Target, a putative lactoylglutathione lyase from Enterobacteriaceae: MIDHTGIQVSNIALSKVFYETVLHCLGYKICLDFGHAIGFGTPISCDTENADGRDPGGDFWISVGSPHTPRTHIAFRAATHDEVNAFYQAALQHGATCNGAPGYRAQYHPNYYAAFVLDPDGYNIEAVCHKAPELTEKKRMP

Starting minibinder: SPFRITVFLEVLPEGRYRLRFEVEDPEGEITEAEQVIRRPGMTVREVKRFVERMLRRIFPGFRDNLEIEIREV

Co-folded model of the target and the binder:
């Protein structure tokens, strides 16, 4: 299991707004903001009072520096298709480039529902949900 | 100039520690951050080592140009 990861960004102020906004759709928040380095996480990965000794700044970091060559691909798990859709719309509204609209990617597997965007530095950021269509939707469409 | 990080460490009940960070970048601009962590069974010395190692991981490319001071309050 990955404890934490991060990317270097060319404009920390721009990337802070971008990631705060798009990752909020996935249940993330800023855990620790040092100005030149900012950590994001969920309530679980930001939990600094848990005894398991996790890093107090979350599981995803951005920091000032030269963007990686090649640009790293990072996929975030989404709980629902609605989260994938919201992630994509928020990203486009905050200056991201479309790199794959929300939809199924059957070439990966039948329930792979994902969206891809290029962040301000060209990093390929994905939100993906692996859940099958809900049974309640199936019953609602007799 | 190096990044200068001063950490004010306050011991709290139940193995908790309040950490207040003052981060001075090479141009002299200061950013402040604060967090409460829980590390039951660790000594203050062990907590200081944990905090220093964490900070050196977080600031990429500046490990040799990063000055850290931890002050117990």
């Amino acid at each position: 299991m990955i404890d934490h990861t991060g990317i270097q960004v060319s404009n920390i102020a721009l990337s802070k707004v971008f990631y705060e906004t798009v990752l909020h759709c996935l249940g993330y928040k800023i855990c620790l903001d040092f100005g030149h380095a900012i950590g994001f996480g969920t309530p679980i990965s930001c939990d600094t009072e848990n005894a398991d000794g996790r890093d107090p700044g979350g599981d995803f970091w951005i920091s000032v520096g030269s963007p990686h060559t090649p640009r790293t691909h990072i996929a975030f798990r989404a709980a629902t298709h609605d989260e994938v859709n919201a992630f994509y719309q928020a990203a486009l509204q905050h200056g991201a480039t479309c790199n794959g609209a929300p939809g199924y990617r059957a070439q990966y597997h039948p329930n792979y529902y994902a969206a891809f965007v290029l962040d301000p530095d060209g990093y390929n950021i994905e939100a993906v949900c692996h859940k099958a269509p809900e049974l309640t939707e199936k019953k609602r469409m007799p | 100039s190096p990044f200068r990080i001063t950490v004010f460490l306050e011991v709290l009940p139940e193995g908790r520690y309040r950490l207040r960070f003052e981060v001075e970048d090479p141009e002299g601009e200061i950013t402040e951050a604060e967090q409460v962590i829980r590390r039951p069974g660790m000594t203050v010395r062990e907590v200081k080592r944990f905090v220093e190692r964490m900070l050196r991981r977080i600031f990429p490319g500046f490990r040799d140009n990063l000055e850290i001071e931890i002050r117990e309050v």

The site spans target strand residues L32, A37 and W61, a loop carrying F34 and H36, and a longer loop that includes T48, E49, D55 and P56. The binder lays its third strand along T48 and E49 and surrounds F34 with side chains from its sheet and helix. All structures and binding outcomes here are computed, not measured in the lab.

T31V is likely a wash for predicted binding. On the binder's third strand, valine replaces a hydroxyl with a methyl, keeps the contact with target F34 and adds G35. The hydroxyl appears dispensable, and the starting sequence remains the working design.

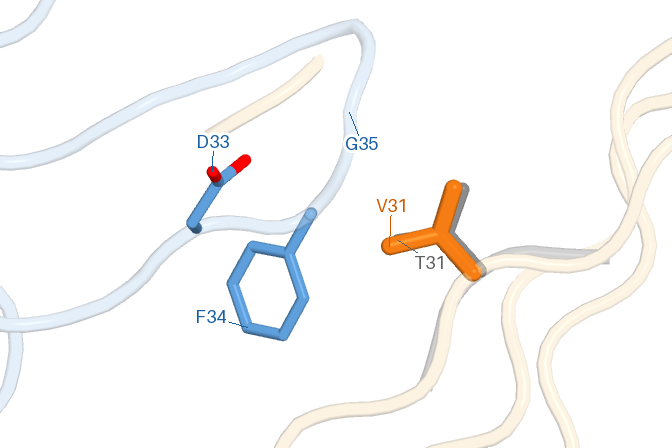
T31V beside target D33, F34 and G35, with the old side chain gray, the new one orange and target residues blue. The close-ups each come from a single predicted structure, whose polar contacts are dashed; some don't hold up in repeat predictions, and the text doesn't count them.

If the binder takes on F3Y/R16M, its engagement with the target is expected to be impaired. F3, on the first strand, rests against target H36, while R16, on the second, only grazes E49. The mutant cannot be placed on the target with confidence, so neither the added hydroxyl nor the lost charge can be singled out. Both are dropped.

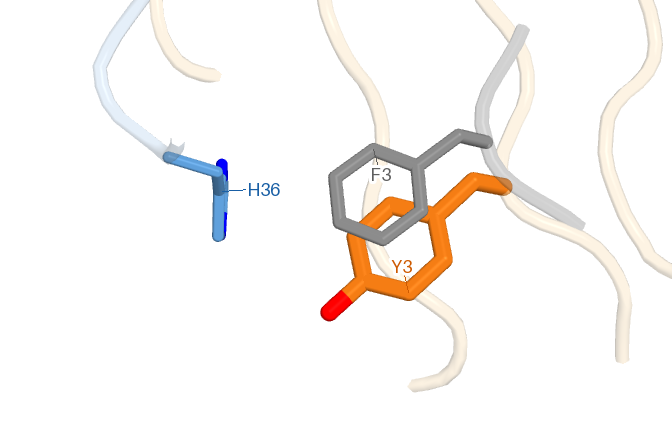
F3Y with target H36.

The M54F mutant is predicted to be affinity-enhancing. From the binder's helix, methionine touches only target P56, whereas phenylalanine reaches L32, F34, D55, P56 and W61. A broad, rigid ring plausibly fills this largely hydrophobic pocket better than a slender chain. Nearby, binder Q35 trades its hydrogen bond to the P56 backbone for one to T48. M54F joins the working design.

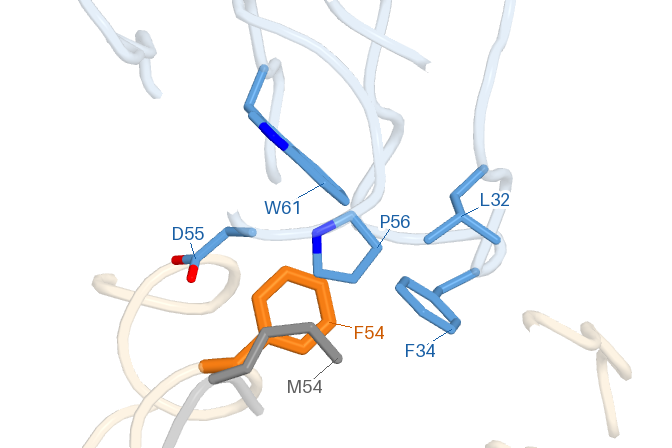
M54F among target L32, F34, D55, P56 and W61.

T31L/F59W is expected to leave the binder neither more nor less potent at binding. Leucine only skims target F34 and G35, where threonine sits snugly in the working design. In the loop after the binder's helix, tryptophan keeps F34 and A37 but gives up H36. The extra bulk finds no new partners and is not kept.

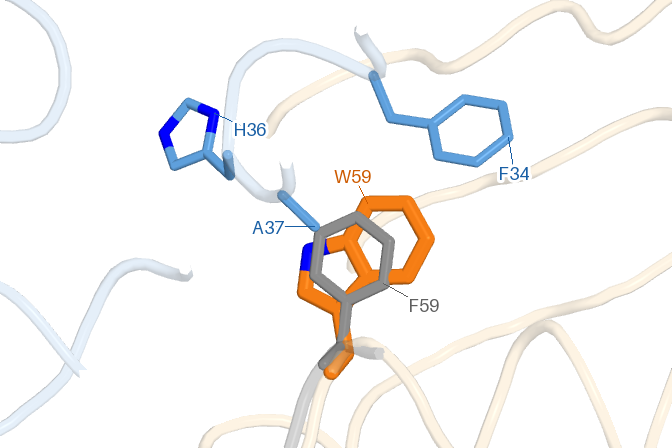
F59W beside target F34, H36 and A37.

The predicted effect of Q35E/V36I is that binding gets neither stronger nor weaker. On the third strand, glutamate keeps the hydrogen bond to target T48 and the contact with P56, and also touches L32. Isoleucine retains valine's contacts and adds a backbone hydrogen bond with E49, while binder R38 gains a salt bridge to D52. The contacts do not explain why these additions bring no gain, and the working design stays.

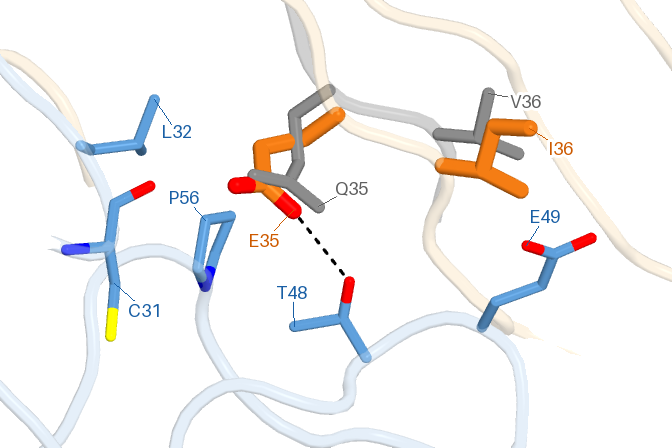
Q35E/V36I with target C31, L32, T48, E49 and P56.

Following R57H, the target is predicted to be bound about as well as by the working design. Histidine at this helix position still touches and hydrogen-bonds to target H4, but loses arginine's salt bridge to D55. That charge pair seems to contribute little, though R57 is retained.

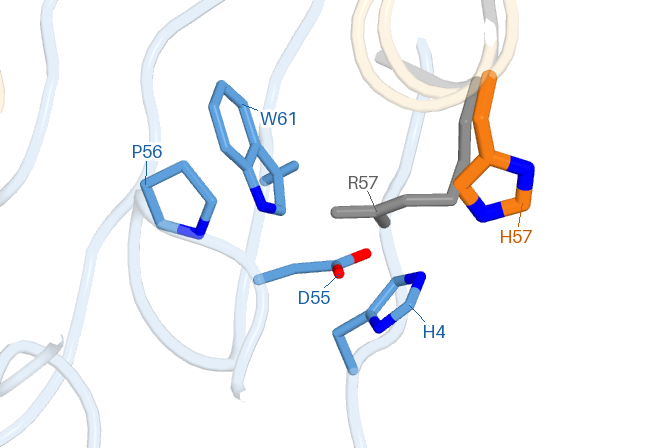
R57H near target H4, D55, P56 and W61.

F3L/T31V is a predicted improvement in binding. Leucine takes over the contact with target H36, valine keeps F34 but not G35, and binder F62 now also meets H36. A smaller residue at position 3 may let the binder settle around that histidine. T31V alone was neutral, which hints at F3L, but that was before M54F, so the credit stays with the pair. Both are carried forward.

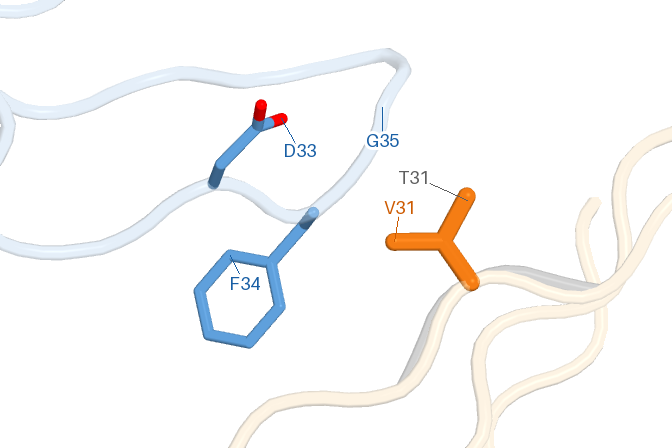
T31V next to target D33, F34 and G35.

With L3S/Q35S, modelled engagement with the target is preserved. S3 has no lasting contact with H36, and S35 loses the hydrogen bond to T48, only brushing L32, T48 and P56. Binder F54 gains target L32 and binder L55 gains F34, which may compensate. Neither original side chain looks essential, but the working design keeps both.

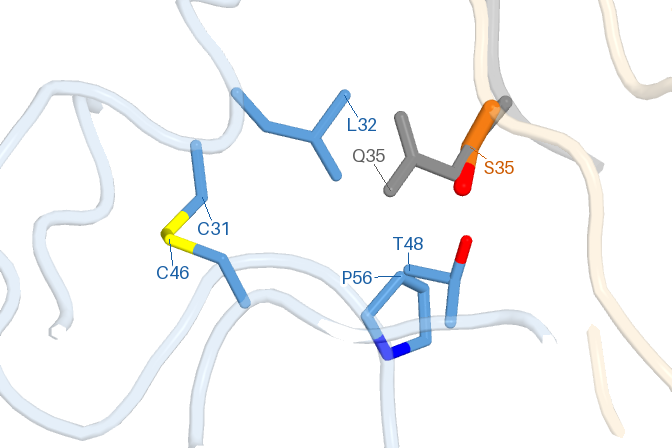
Q35S with target C31, L32, C46, T48 and P56.

The R39L mutant is classed as affinity-neutral in the prediction. In the loop after the third strand, leucine still touches target G53 but cannot make arginine's hydrogen bonds to the G53 and R54 backbone. Neighbouring binder R38 picks up a salt bridge to D52 and a backbone bond with G53, perhaps offsetting the loss. R39 stays.

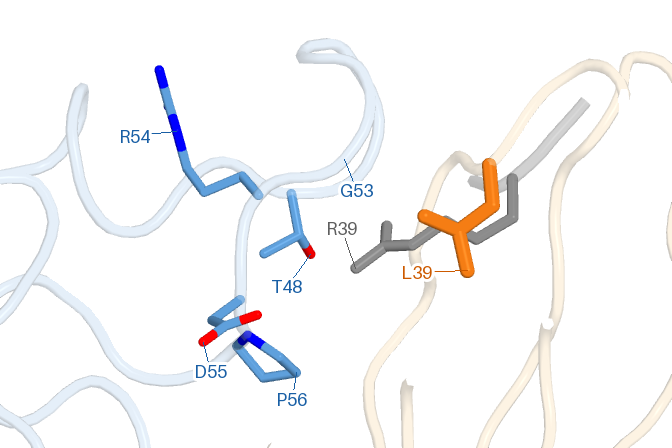
R39L near target T48, G53, R54, D55 and P56.

D25H/F54W is predicted to make the binder no more or less potent at binding. On the second strand, histidine keeps target H36, adds G35 and hydrogen-bonds to the F34 backbone. Tryptophan holds all of phenylalanine's partners, adds L32 and bonds to the P56 backbone, while binder L3 loses H36. The pocket seems to accept a larger ring, but the pair brings no net benefit and is set aside.

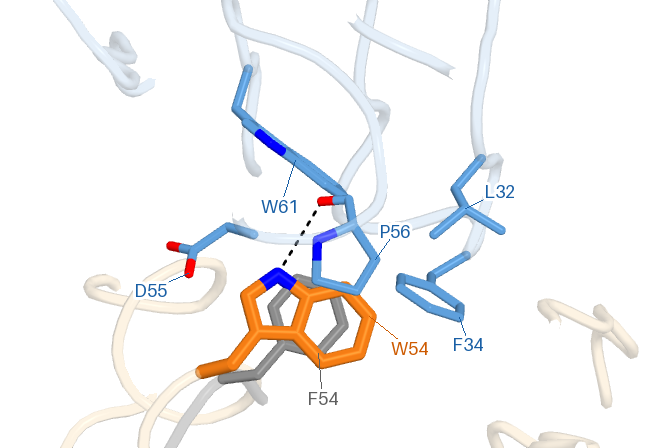
F54W among target L32, F34, D55, P56 and W61.

The predicted effect of F50Y/F54M is weaker binding. Both sit on the helix. Tyrosine turns a packing contact with target D55 into a hydrogen bond, while methionine keeps D55 and P56 but loses F34 and W61. Since M54F helped on its own, removing that ring is the probable cause, although F50Y is not tested separately. Both phenylalanines stay.

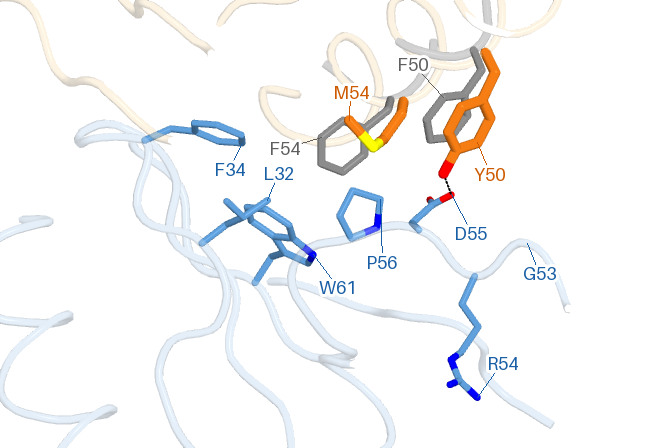
F50Y/F54M with target L32, F34, G53, R54, D55, P56 and W61.

After F62Y, the target is expected to be bound about as well as before. This binder loop residue still lies against target H36 and V64, and the new hydroxyl hydrogen-bonds to H36. The bond may only repay the cost of displacing water, and the substitution is not adopted.

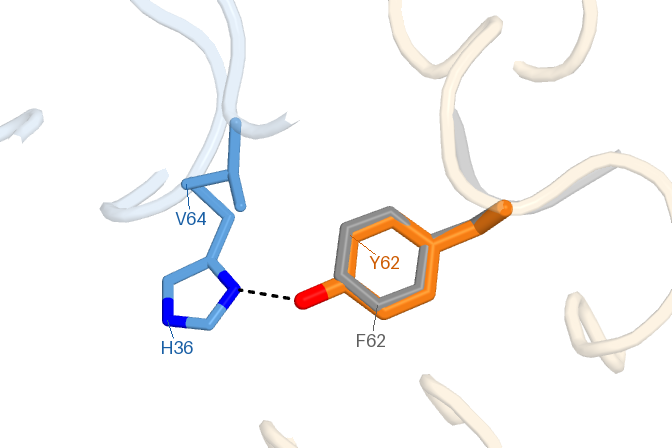
F62Y beside target H36 and V64.

I58V is an improvement in computed binding. One carbon shorter, this helix residue keeps target F34 and W61 and lets go of A37. Binder F54 now reaches L32, L55 meets F34, and Q35 hydrogen-bonds to the target's C31 backbone. The smaller side chain may let the helix seat more closely, though the first two contacts also appear in neutral mutants. I58V enters the working design.

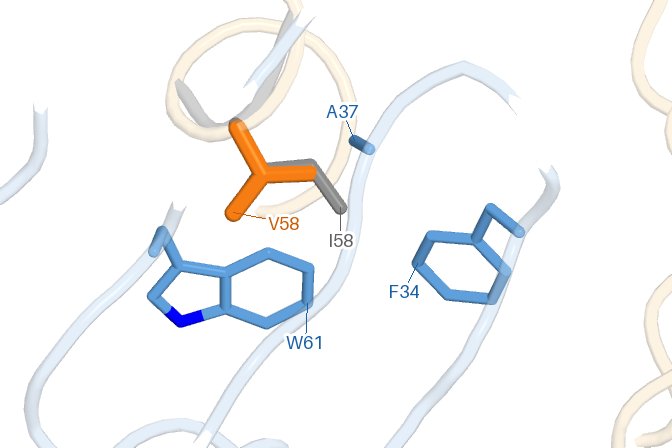
I58V with target F34, A37 and W61.

If the binder takes on F54I/V58Y, its engagement is expected to be severely impaired. Isoleucine touches only target P56, abandoning L32, F34, D55 and W61. Tyrosine keeps F34 and W61 and bonds to the G57 backbone, but binder Q35 loses C31 and L32. An underfilled pocket at 54 and crowding at 58 could both contribute, and the pair is discarded.

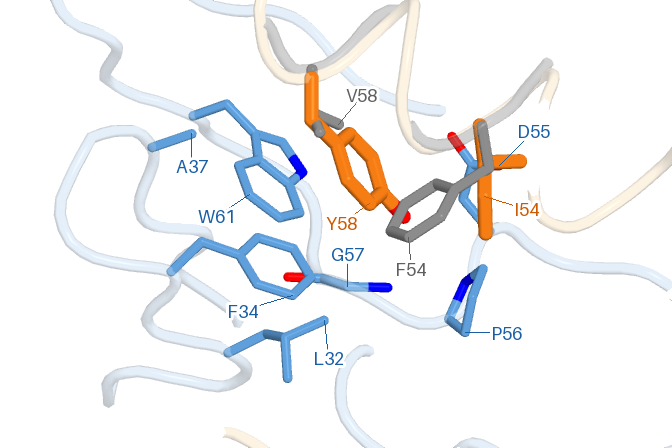
F54I/V58Y among target L32, F34, A37, D55, P56, G57 and W61.

The V23A/V58L mutant is predicted to be strongly affinity-reducing. On the second strand, alanine hardly reaches target F34, which valine contacts well. L58 keeps F34 and W61, yet binder A33 loses F34, F54 loses L32 and D25 shifts from H36 to G35. This suggests a loosened grip around F34, whether from the gap at 23, the bulk at 58 or both. The two valines stay.

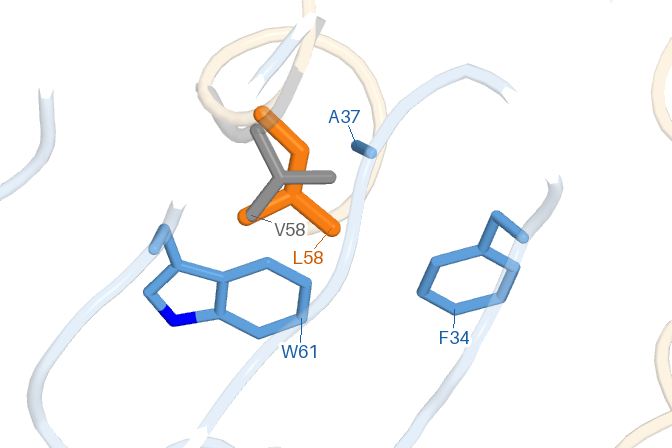
V58L with target F34, A37 and W61.

I37G is expected to render the binder less potent at binding. Isoleucine only brushes target T48 and P56, and glycine keeps just the faint T48 contact. However, binder Q35 loses its bond to C31 and F50 loses D55. Glycine is a poor strand former, so I37 may matter mainly by bracing the third strand and its neighbours. It is retained.

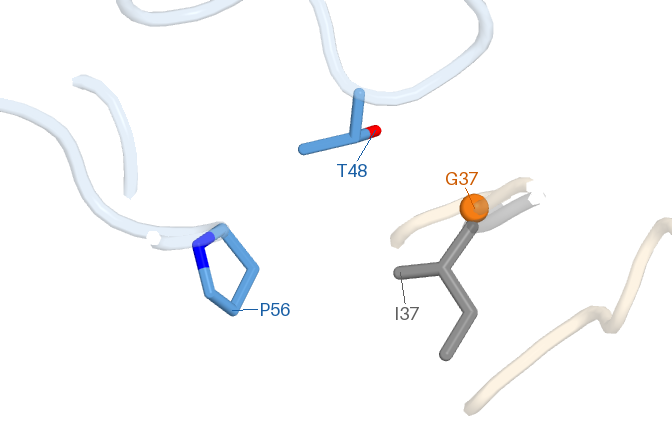
I37G near target T48 and P56.

The best design overall carries F3L/T31V/M54F/I58V. It is predicted to bind far better than the start, with a confidently modelled interface.

Final sequence: SPLRITVFLEVLPEGRYRLRFEVEDPEGEIVEAEQVIRRPGMTVREVKRFVERFLRRVFPGFRDNLEIEIREV

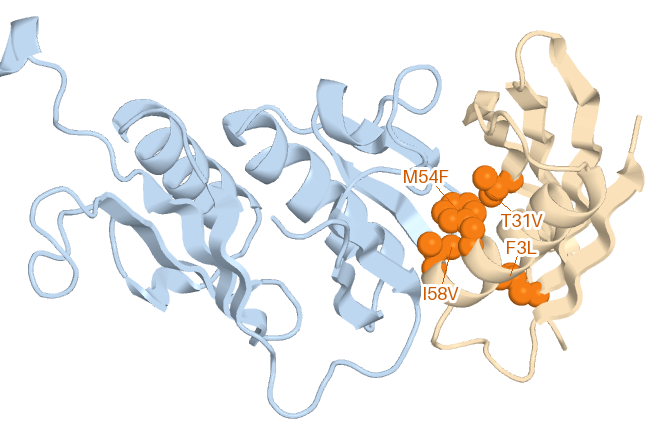
The final complex, with the target pale blue, the binder pale orange and side chains that differ from the start as orange spheres.

The predictions favor a close hydrophobic fit around target F34, supplied by binder F21, V23, V31, A33, F54, L55, V58 and F59. Position 54 wants an aromatic ring spanning F34, P56 and W61: phenylalanine does best among the kept designs, and tryptophan appears tolerated. Position 58 prefers valine to isoleucine, and leucine at 3 works well together with valine at 31. The third strand should keep its backbone bonds from V36 and R38 to target T48, with a strand-forming residue such as isoleucine at 37.

Polar side chains at binder positions 25, 35, 39 and 57 look adaptable, and extra hydrogen bonds alone bring no clear predicted gain. The predictions argue against methionine at 54, glycine at 37 and F3Y/R16M. They argue most strongly against F54I/V58Y and V23A/V58L, each of which enlarges position 58 while shrinking another side chain that covers F34.